# Shaping a minibinder against an ESAT-6-like protein

Our starting design is an 84-residue minibinder whose two helices, joined by a loop, lie against the helices of an ESAT-6-like protein from Bacillales.

Target sequence: MNSSHVRALARVFQTASDDIKTEEFKLKQSVQNHADEWKGKARDKFDSALEEAGVLFQRHSDNLYNISRELESAANEVDRVREEIERQRELERLARLKER

Starting binder sequence: EEEEEEEEEEEDLEKEIEKILKKLLKIPLEPVRKFLKQSDLSQFREKVKEALEDFKSGVKILSKAAGIDLEEAIEELEKEIKKL

The binder's first helix runs along the target from W38 toward L9, its loop meets target M1, and its second helix returns from target L71 toward F46. Hydrophobic side chains fill much of the interface, with salt bridges to target E23, R59 and E70.

Every structure and outcome here is computed rather than measured. Each trial makes substitutions in the baseline, the best binder so far.

## Trial 1

In which direction do I17L and L24M push predicted binding? Upward. On the first helix, L17 keeps target F46 and trades L27 for W38. Flexible M24 keeps target E23 and F57 and trades I20 for L27, which binder L21 now touches too. The hydrophobic fit may be better, though we cannot credit either substitution alone. Both enter the baseline.

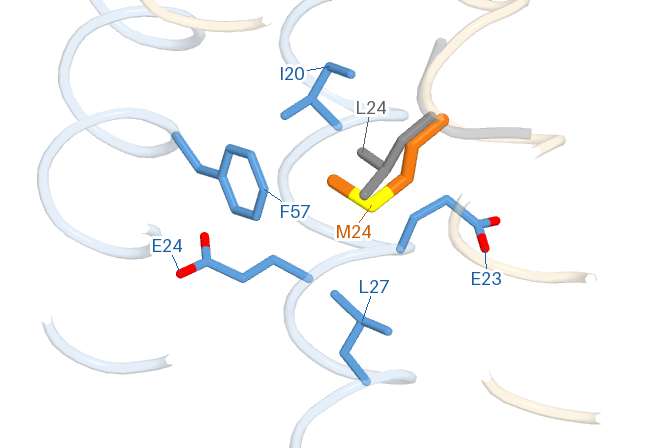
L24M, with the old side chain gray, the new one orange, and target I20, E23, L27 and F57 blue. Dashes in these pictures mark polar contacts in a single prediction; the description keeps to bonds found in a majority of the models.

## Trial 2

What is the predicted binding outcome of L62N? A large reduction. On the second helix, L62 nestles among target F46, A49, L50, A53 and F57, whereas the variant has no reliable placement. Burying a polar amide in this greasy patch is probably too costly.

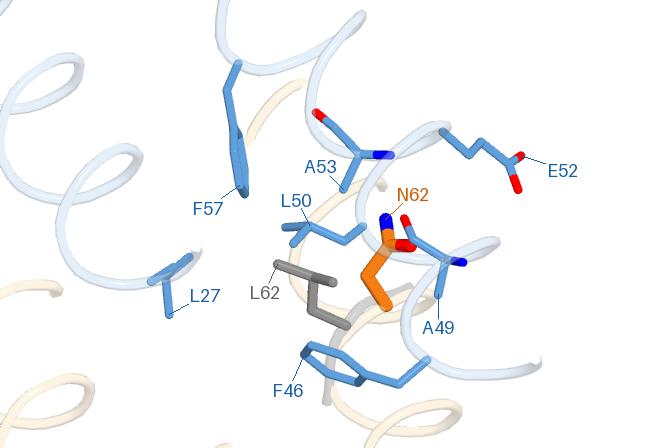
L62N, laid onto the earlier pose, near target F46, A49, L50, A53 and F57.

## Trial 3

Are P31D and K47I predicted to improve binding? No, they make it much worse. Binder P31 rests on target V12 and F13, while K47 lies against target I67 and pairs with E70. The variant cannot be placed reliably. A charge beside hydrophobic residues, a lost salt bridge, or both could be responsible.

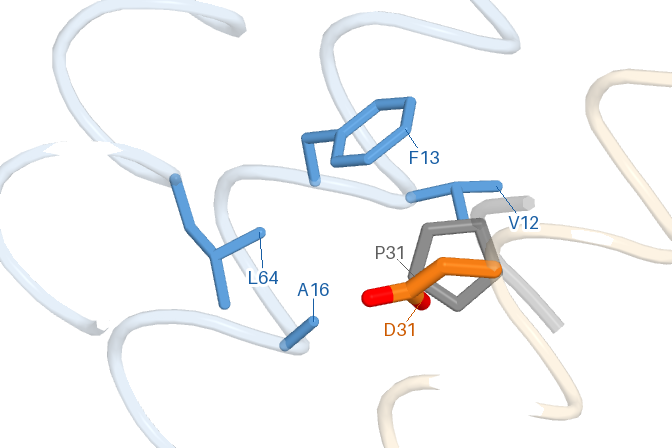
P31D near target V12, F13 and A16.

## Trial 4

Which way do M24N and Q38V move modelled binding? Sharply downward. Binder M24 contacts target E23, L27 and F57, while loop residue Q38 only grazes target H5 and L9. No dependable pose emerges afterward. Short, polar asparagine at a largely hydrophobic site is the likelier cause, but the pairing leaves that open.

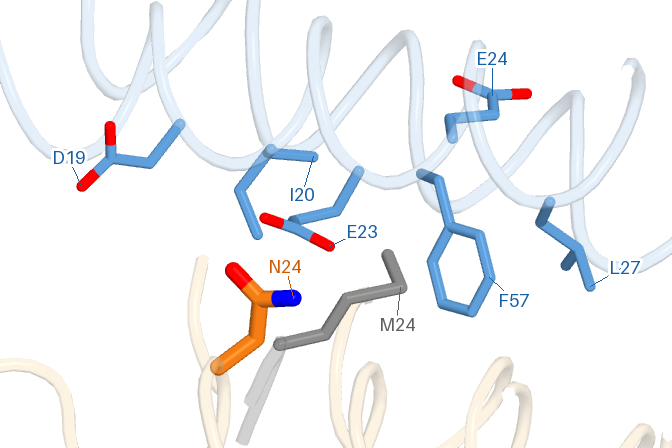
M24N near target I20, E23, L27 and F57.

## Trial 5

What does D40S do to predicted binding? Nothing meaningful, so the baseline stands. Serine in the loop still touches target M1 but loses aspartate's hydrogen bond to its backbone, suggesting that this bond contributes little.

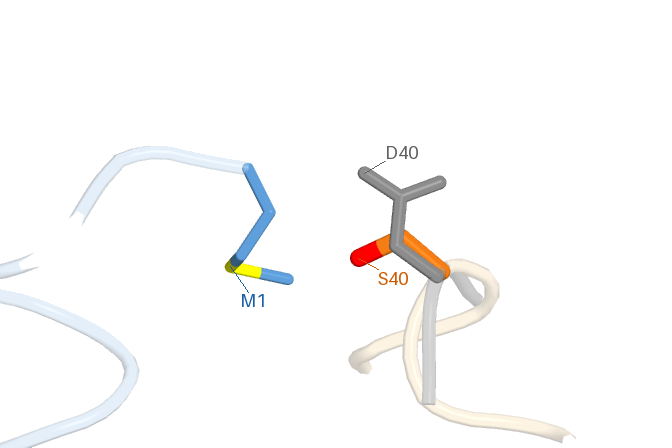
D40S beside target M1.

## Trial 6

Does K47R raise computed binding? No, it stays about the same. Arginine preserves the second helix's salt bridge to target E70 and its contact with target I67. One long, positive side chain apparently serves as well as the other, and lysine stays.

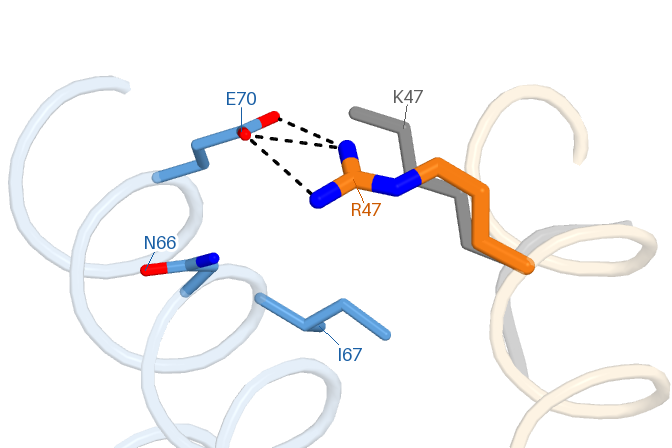
K47R near target I67 and E70.

## Trial 7

Where does F44L push predicted binding? Nowhere; it stays put. Early in the second helix, leucine lies against target E70 and L71 just as phenylalanine does, so the aromatic ring seems dispensable. The baseline keeps F44.

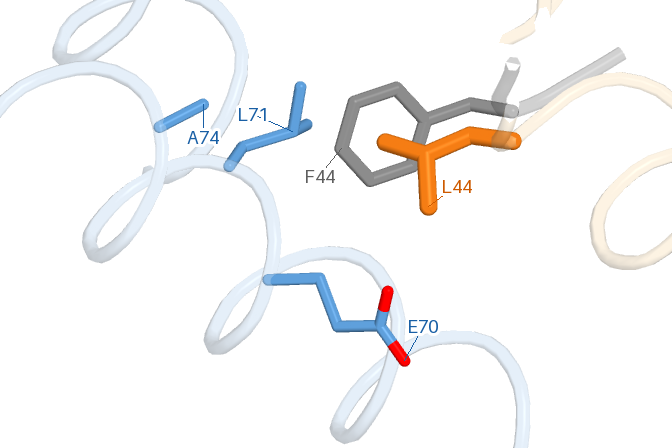
F44L near target E70 and L71.

## Trial 8

What is the expected effect of K23R and F35I on binding? A large reduction. Both lie on the first helix. Arginine keeps lysine's salt bridge to target E23 and its closeness to positive K26. Isoleucine holds target L9 but loses F13. Although binder V32 picks up both, binder I27 loses target D19 and I20. The missing ring is a plausible cause, though it is never tested alone.

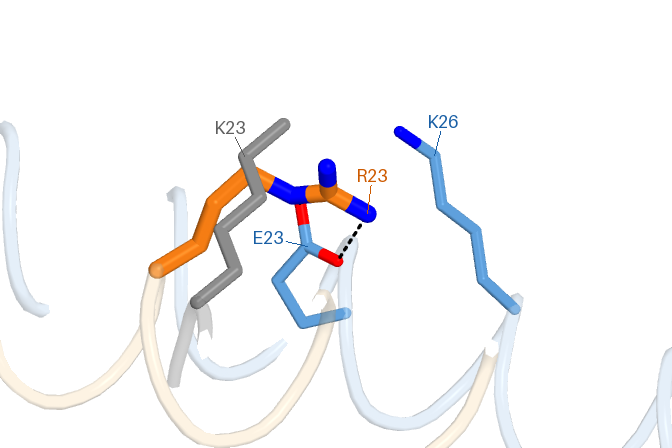
K23R beside target E23 and K26.

## Trial 9

Is E16G predicted to tighten binding? No, it remains much the same. Glycine gives up the first helix's hydrogen bond to target S30 and hardly reaches that residue. The bond seems to add little, perhaps because water competes for it. E16 stays.

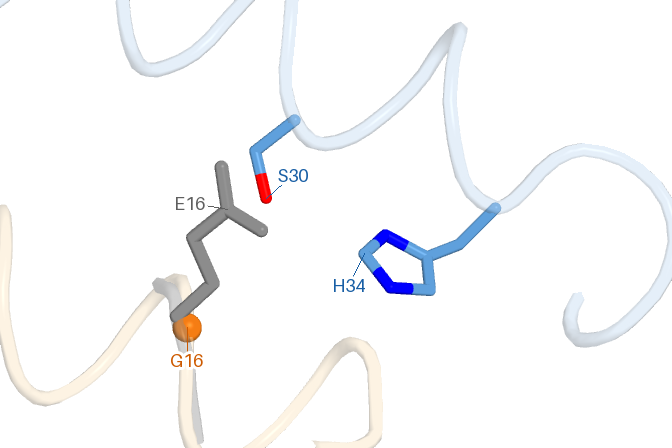
E16G near target S30 and H34.

## Trial 10

In which direction do K47I and F55Y send computed binding? Far downward. On the second helix, I47 keeps target I67 but cannot form the salt bridge with E70. Y55 retains target I20, F57 and H60, while bringing a hydroxyl into mostly hydrophobic surroundings. Either change could account for the loss.

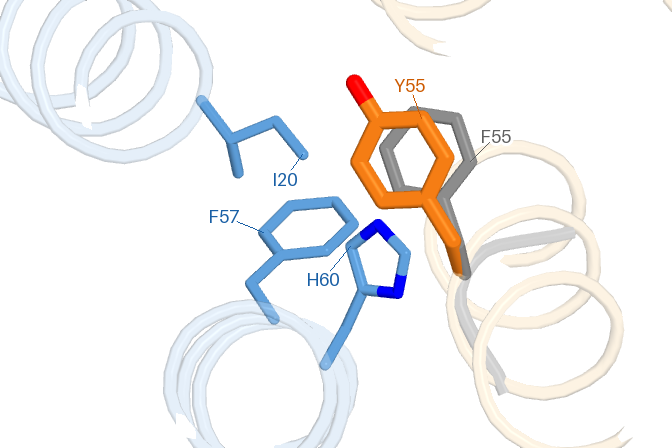
F55Y among target I20, F57 and H60.

## Trial 11

What is the modelled binding outcome of M24Y? A steep drop. Tyrosine keeps target E23 but loses methionine's contacts with L27 and F57, and binder I20 comes away from target E23 and K26. The bulky, rigid ring probably cannot fit where a flexible chain does.

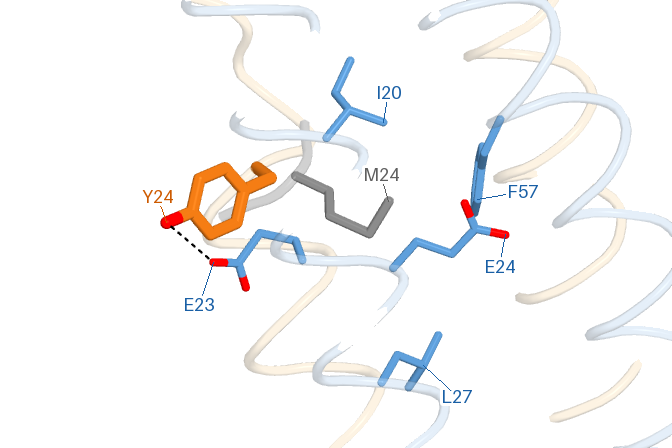
M24Y near target E23, L27 and F57.

## Trial 12

Do L13D and E16D improve predicted binding? No, it holds about level, and neither is kept. On the first helix, D13 gives up leucine's contacts with target S30 and W38 but gains a hydrogen bond to H34. D16 loses glutamate's bond to target S30. The new bond may offset the losses, or this end may simply be forgiving.

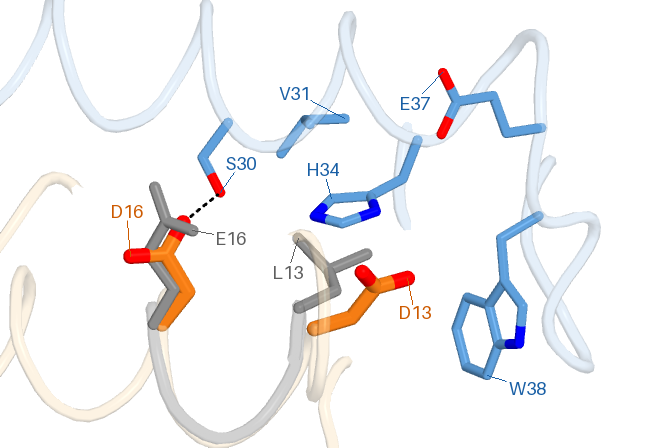
L13D and E16D near target S30, H34 and W38.

## Trial 13

Which way do V48F and L52V shift expected binding? Neither way, so the baseline stands. On the second helix, F48 keeps target F13 and exchanges I67 for L64, while position 52 only brushes target H60 with either side chain. Binder L62 loses target A53 and F57, so the added bulk may just redistribute the packing.

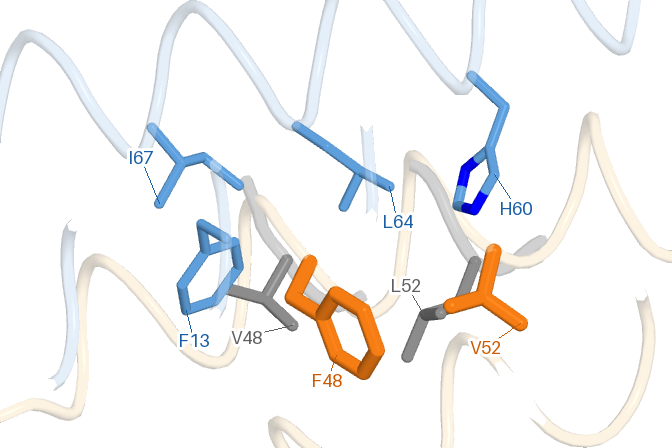
V48F and L52V near target F13, H60, L64 and I67.

## Trial 14

What do E10M and S57E bring to predicted binding? An improvement. In the baseline, E10 on the first helix has no lasting contact, whereas methionine settles against target W38. On the second helix, glutamate lies against target L56, which serine scarcely reaches. Covering more hydrophobic surface may explain the gain, though the individual shares are unknown. Both substitutions are carried forward.

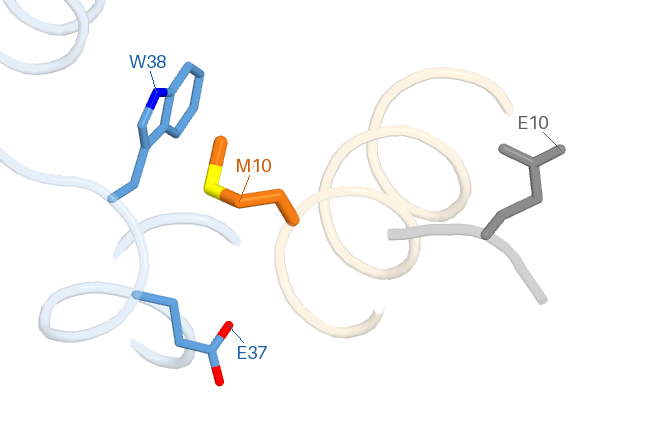
E10M near target E37 and W38, with the old binder laid onto the new pose.

## Trial 15

Does E57V strengthen modelled binding? No, it is about the same. Valine contacts target L56 as glutamate does, suggesting that side-chain carbons matter more here than charge. The binder keeps E57.

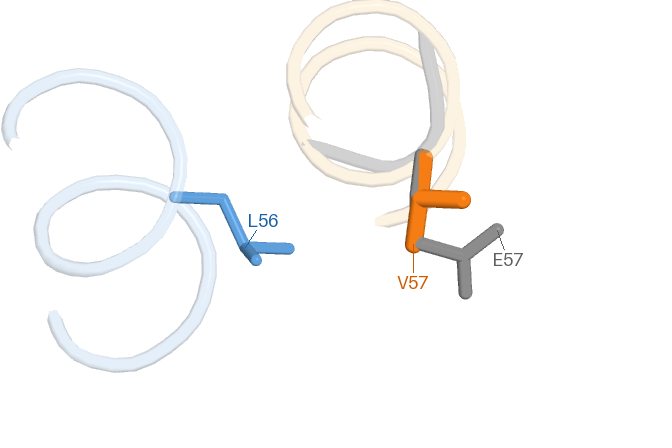
E57V beside target L56.

## Trial 16

In which direction do M10E and M24L take predicted binding? Downward. Both restore starting residues. Glutamate barely reaches target W38, while leucine keeps target E23 and F57 and adds I20. Lost packing on the tryptophan is a reasonable explanation, although position 24 may contribute. Both methionines stay.

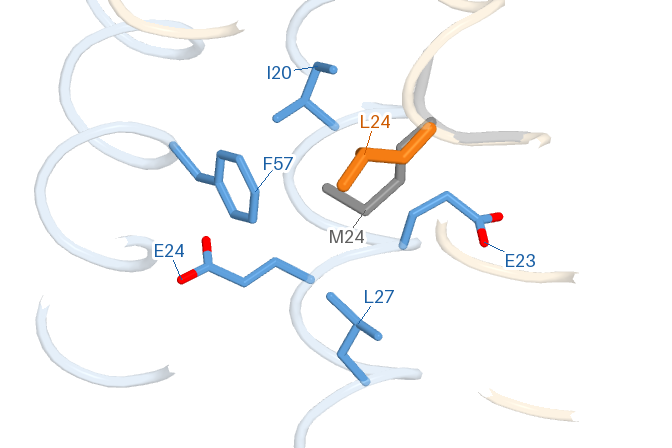
M24L near target I20, E23 and F57.

## Trial 17

What is the computed binding outcome of F55L? An improvement. Leucine keeps target F57 and H60 but releases I20, which binder M24 now touches. Binder P28 also gains target H60, and binder V48 gains target I67. A smaller hydrophobic side chain may let its neighbours settle closer. L55 joins the baseline.

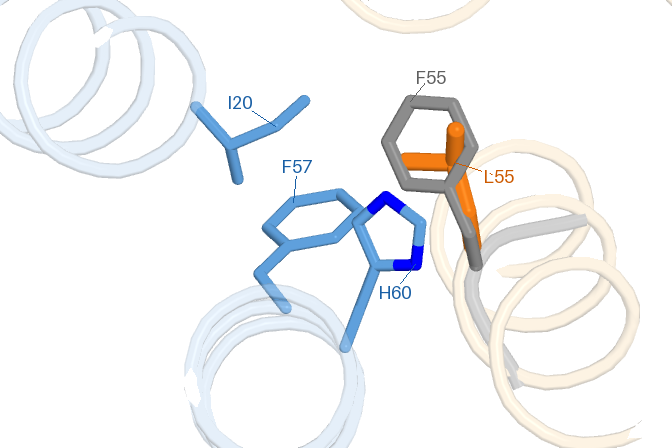
F55L among target I20, F57 and H60.

## Trial 18

Are G58A and A65V expected to help binding? No, it hardly moves, and neither is adopted. On the second helix, A58 contacts target A53, L56 and F57, which glycine only skims. V65 keeps target F46 and adds K45 and A49. Losses elsewhere, including binder P28 from target H60 and binder V59 from target F57, may cancel these gains.

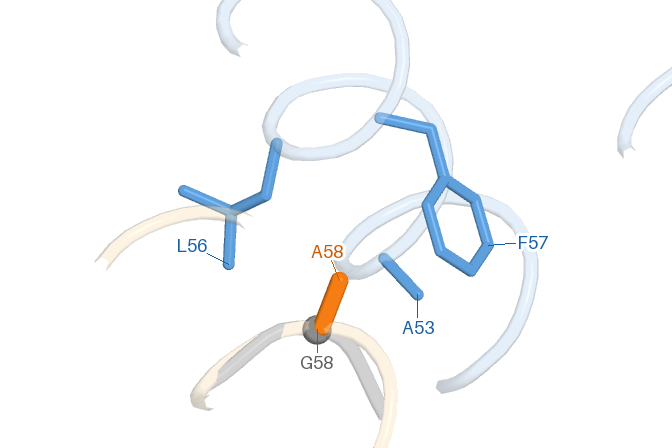
G58A near target A53, L56 and F57.

## Trial 19

Where does L21Y send predicted binding? Downward, so L21 stays. Either side chain reaches from the first helix to target L27. Binder L62 trades target L27 for A53 and F57, and binder D54 loses target L56. Crowding is possible, but these contacts do not clearly explain the decline.

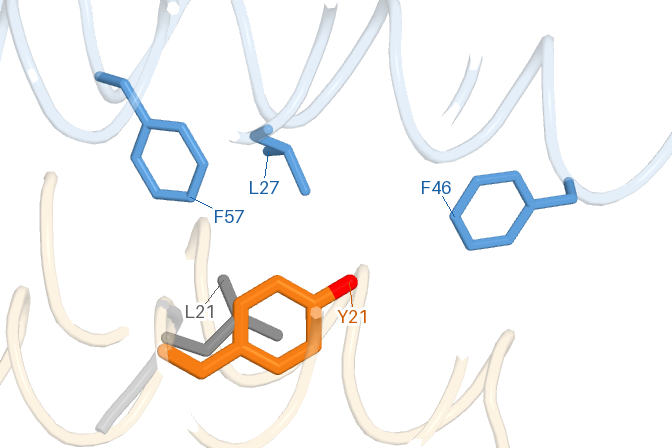
L21Y near target L27, F46 and F57.

## What this target wants

The best design carries E10M, I17L, L24M, F55L and S57E. It is predicted to bind far better than the start, with a confidently modelled interface.

Final binder sequence: EEEEEEEEEMEDLEKELEKILKKMLKIPLEPVRKFLKQSDLSQFREKVKEALEDLKEGVKILSKAAGIDLEEAIEELEKEIKKL

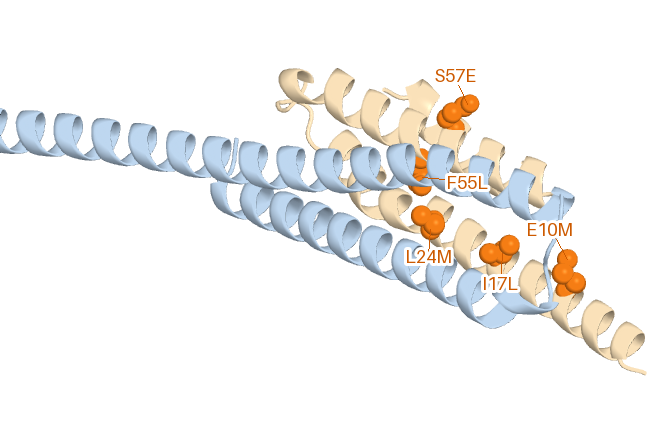
The final complex, with the target pale blue, the binder pale orange, and side chains that differ from the start as orange spheres.

The predictions favor medium-sized hydrophobic side chains along the target surface formed by I20, L27, F46 and F57: leucine at binder positions 17, 21, 55 and 62, and methionine at 24. Single substitutions support the choices at 21, 55 and 62 most directly. Asparagine at 62 and tyrosine at 21 or 24 are disfavored, as perhaps are asparagine at 24 and tyrosine at 55, which appear only in pairs.

Paired trials also suggest keeping binder P31 and F35 against target F13, M10 against target W38, and a positive side chain at 47 opposite target E70. Glutamate or valine at binder position 57 can cover target L56.

The hydrogen bonds from binder positions 16 and 40 each appear optional, as does the ring at 44, and variants with extra bulk at 48, 58 and 65 bring no predicted gain. Above all, the predictions favor a hydrophobic core that fits closely, free of buried polar groups and oversized rings.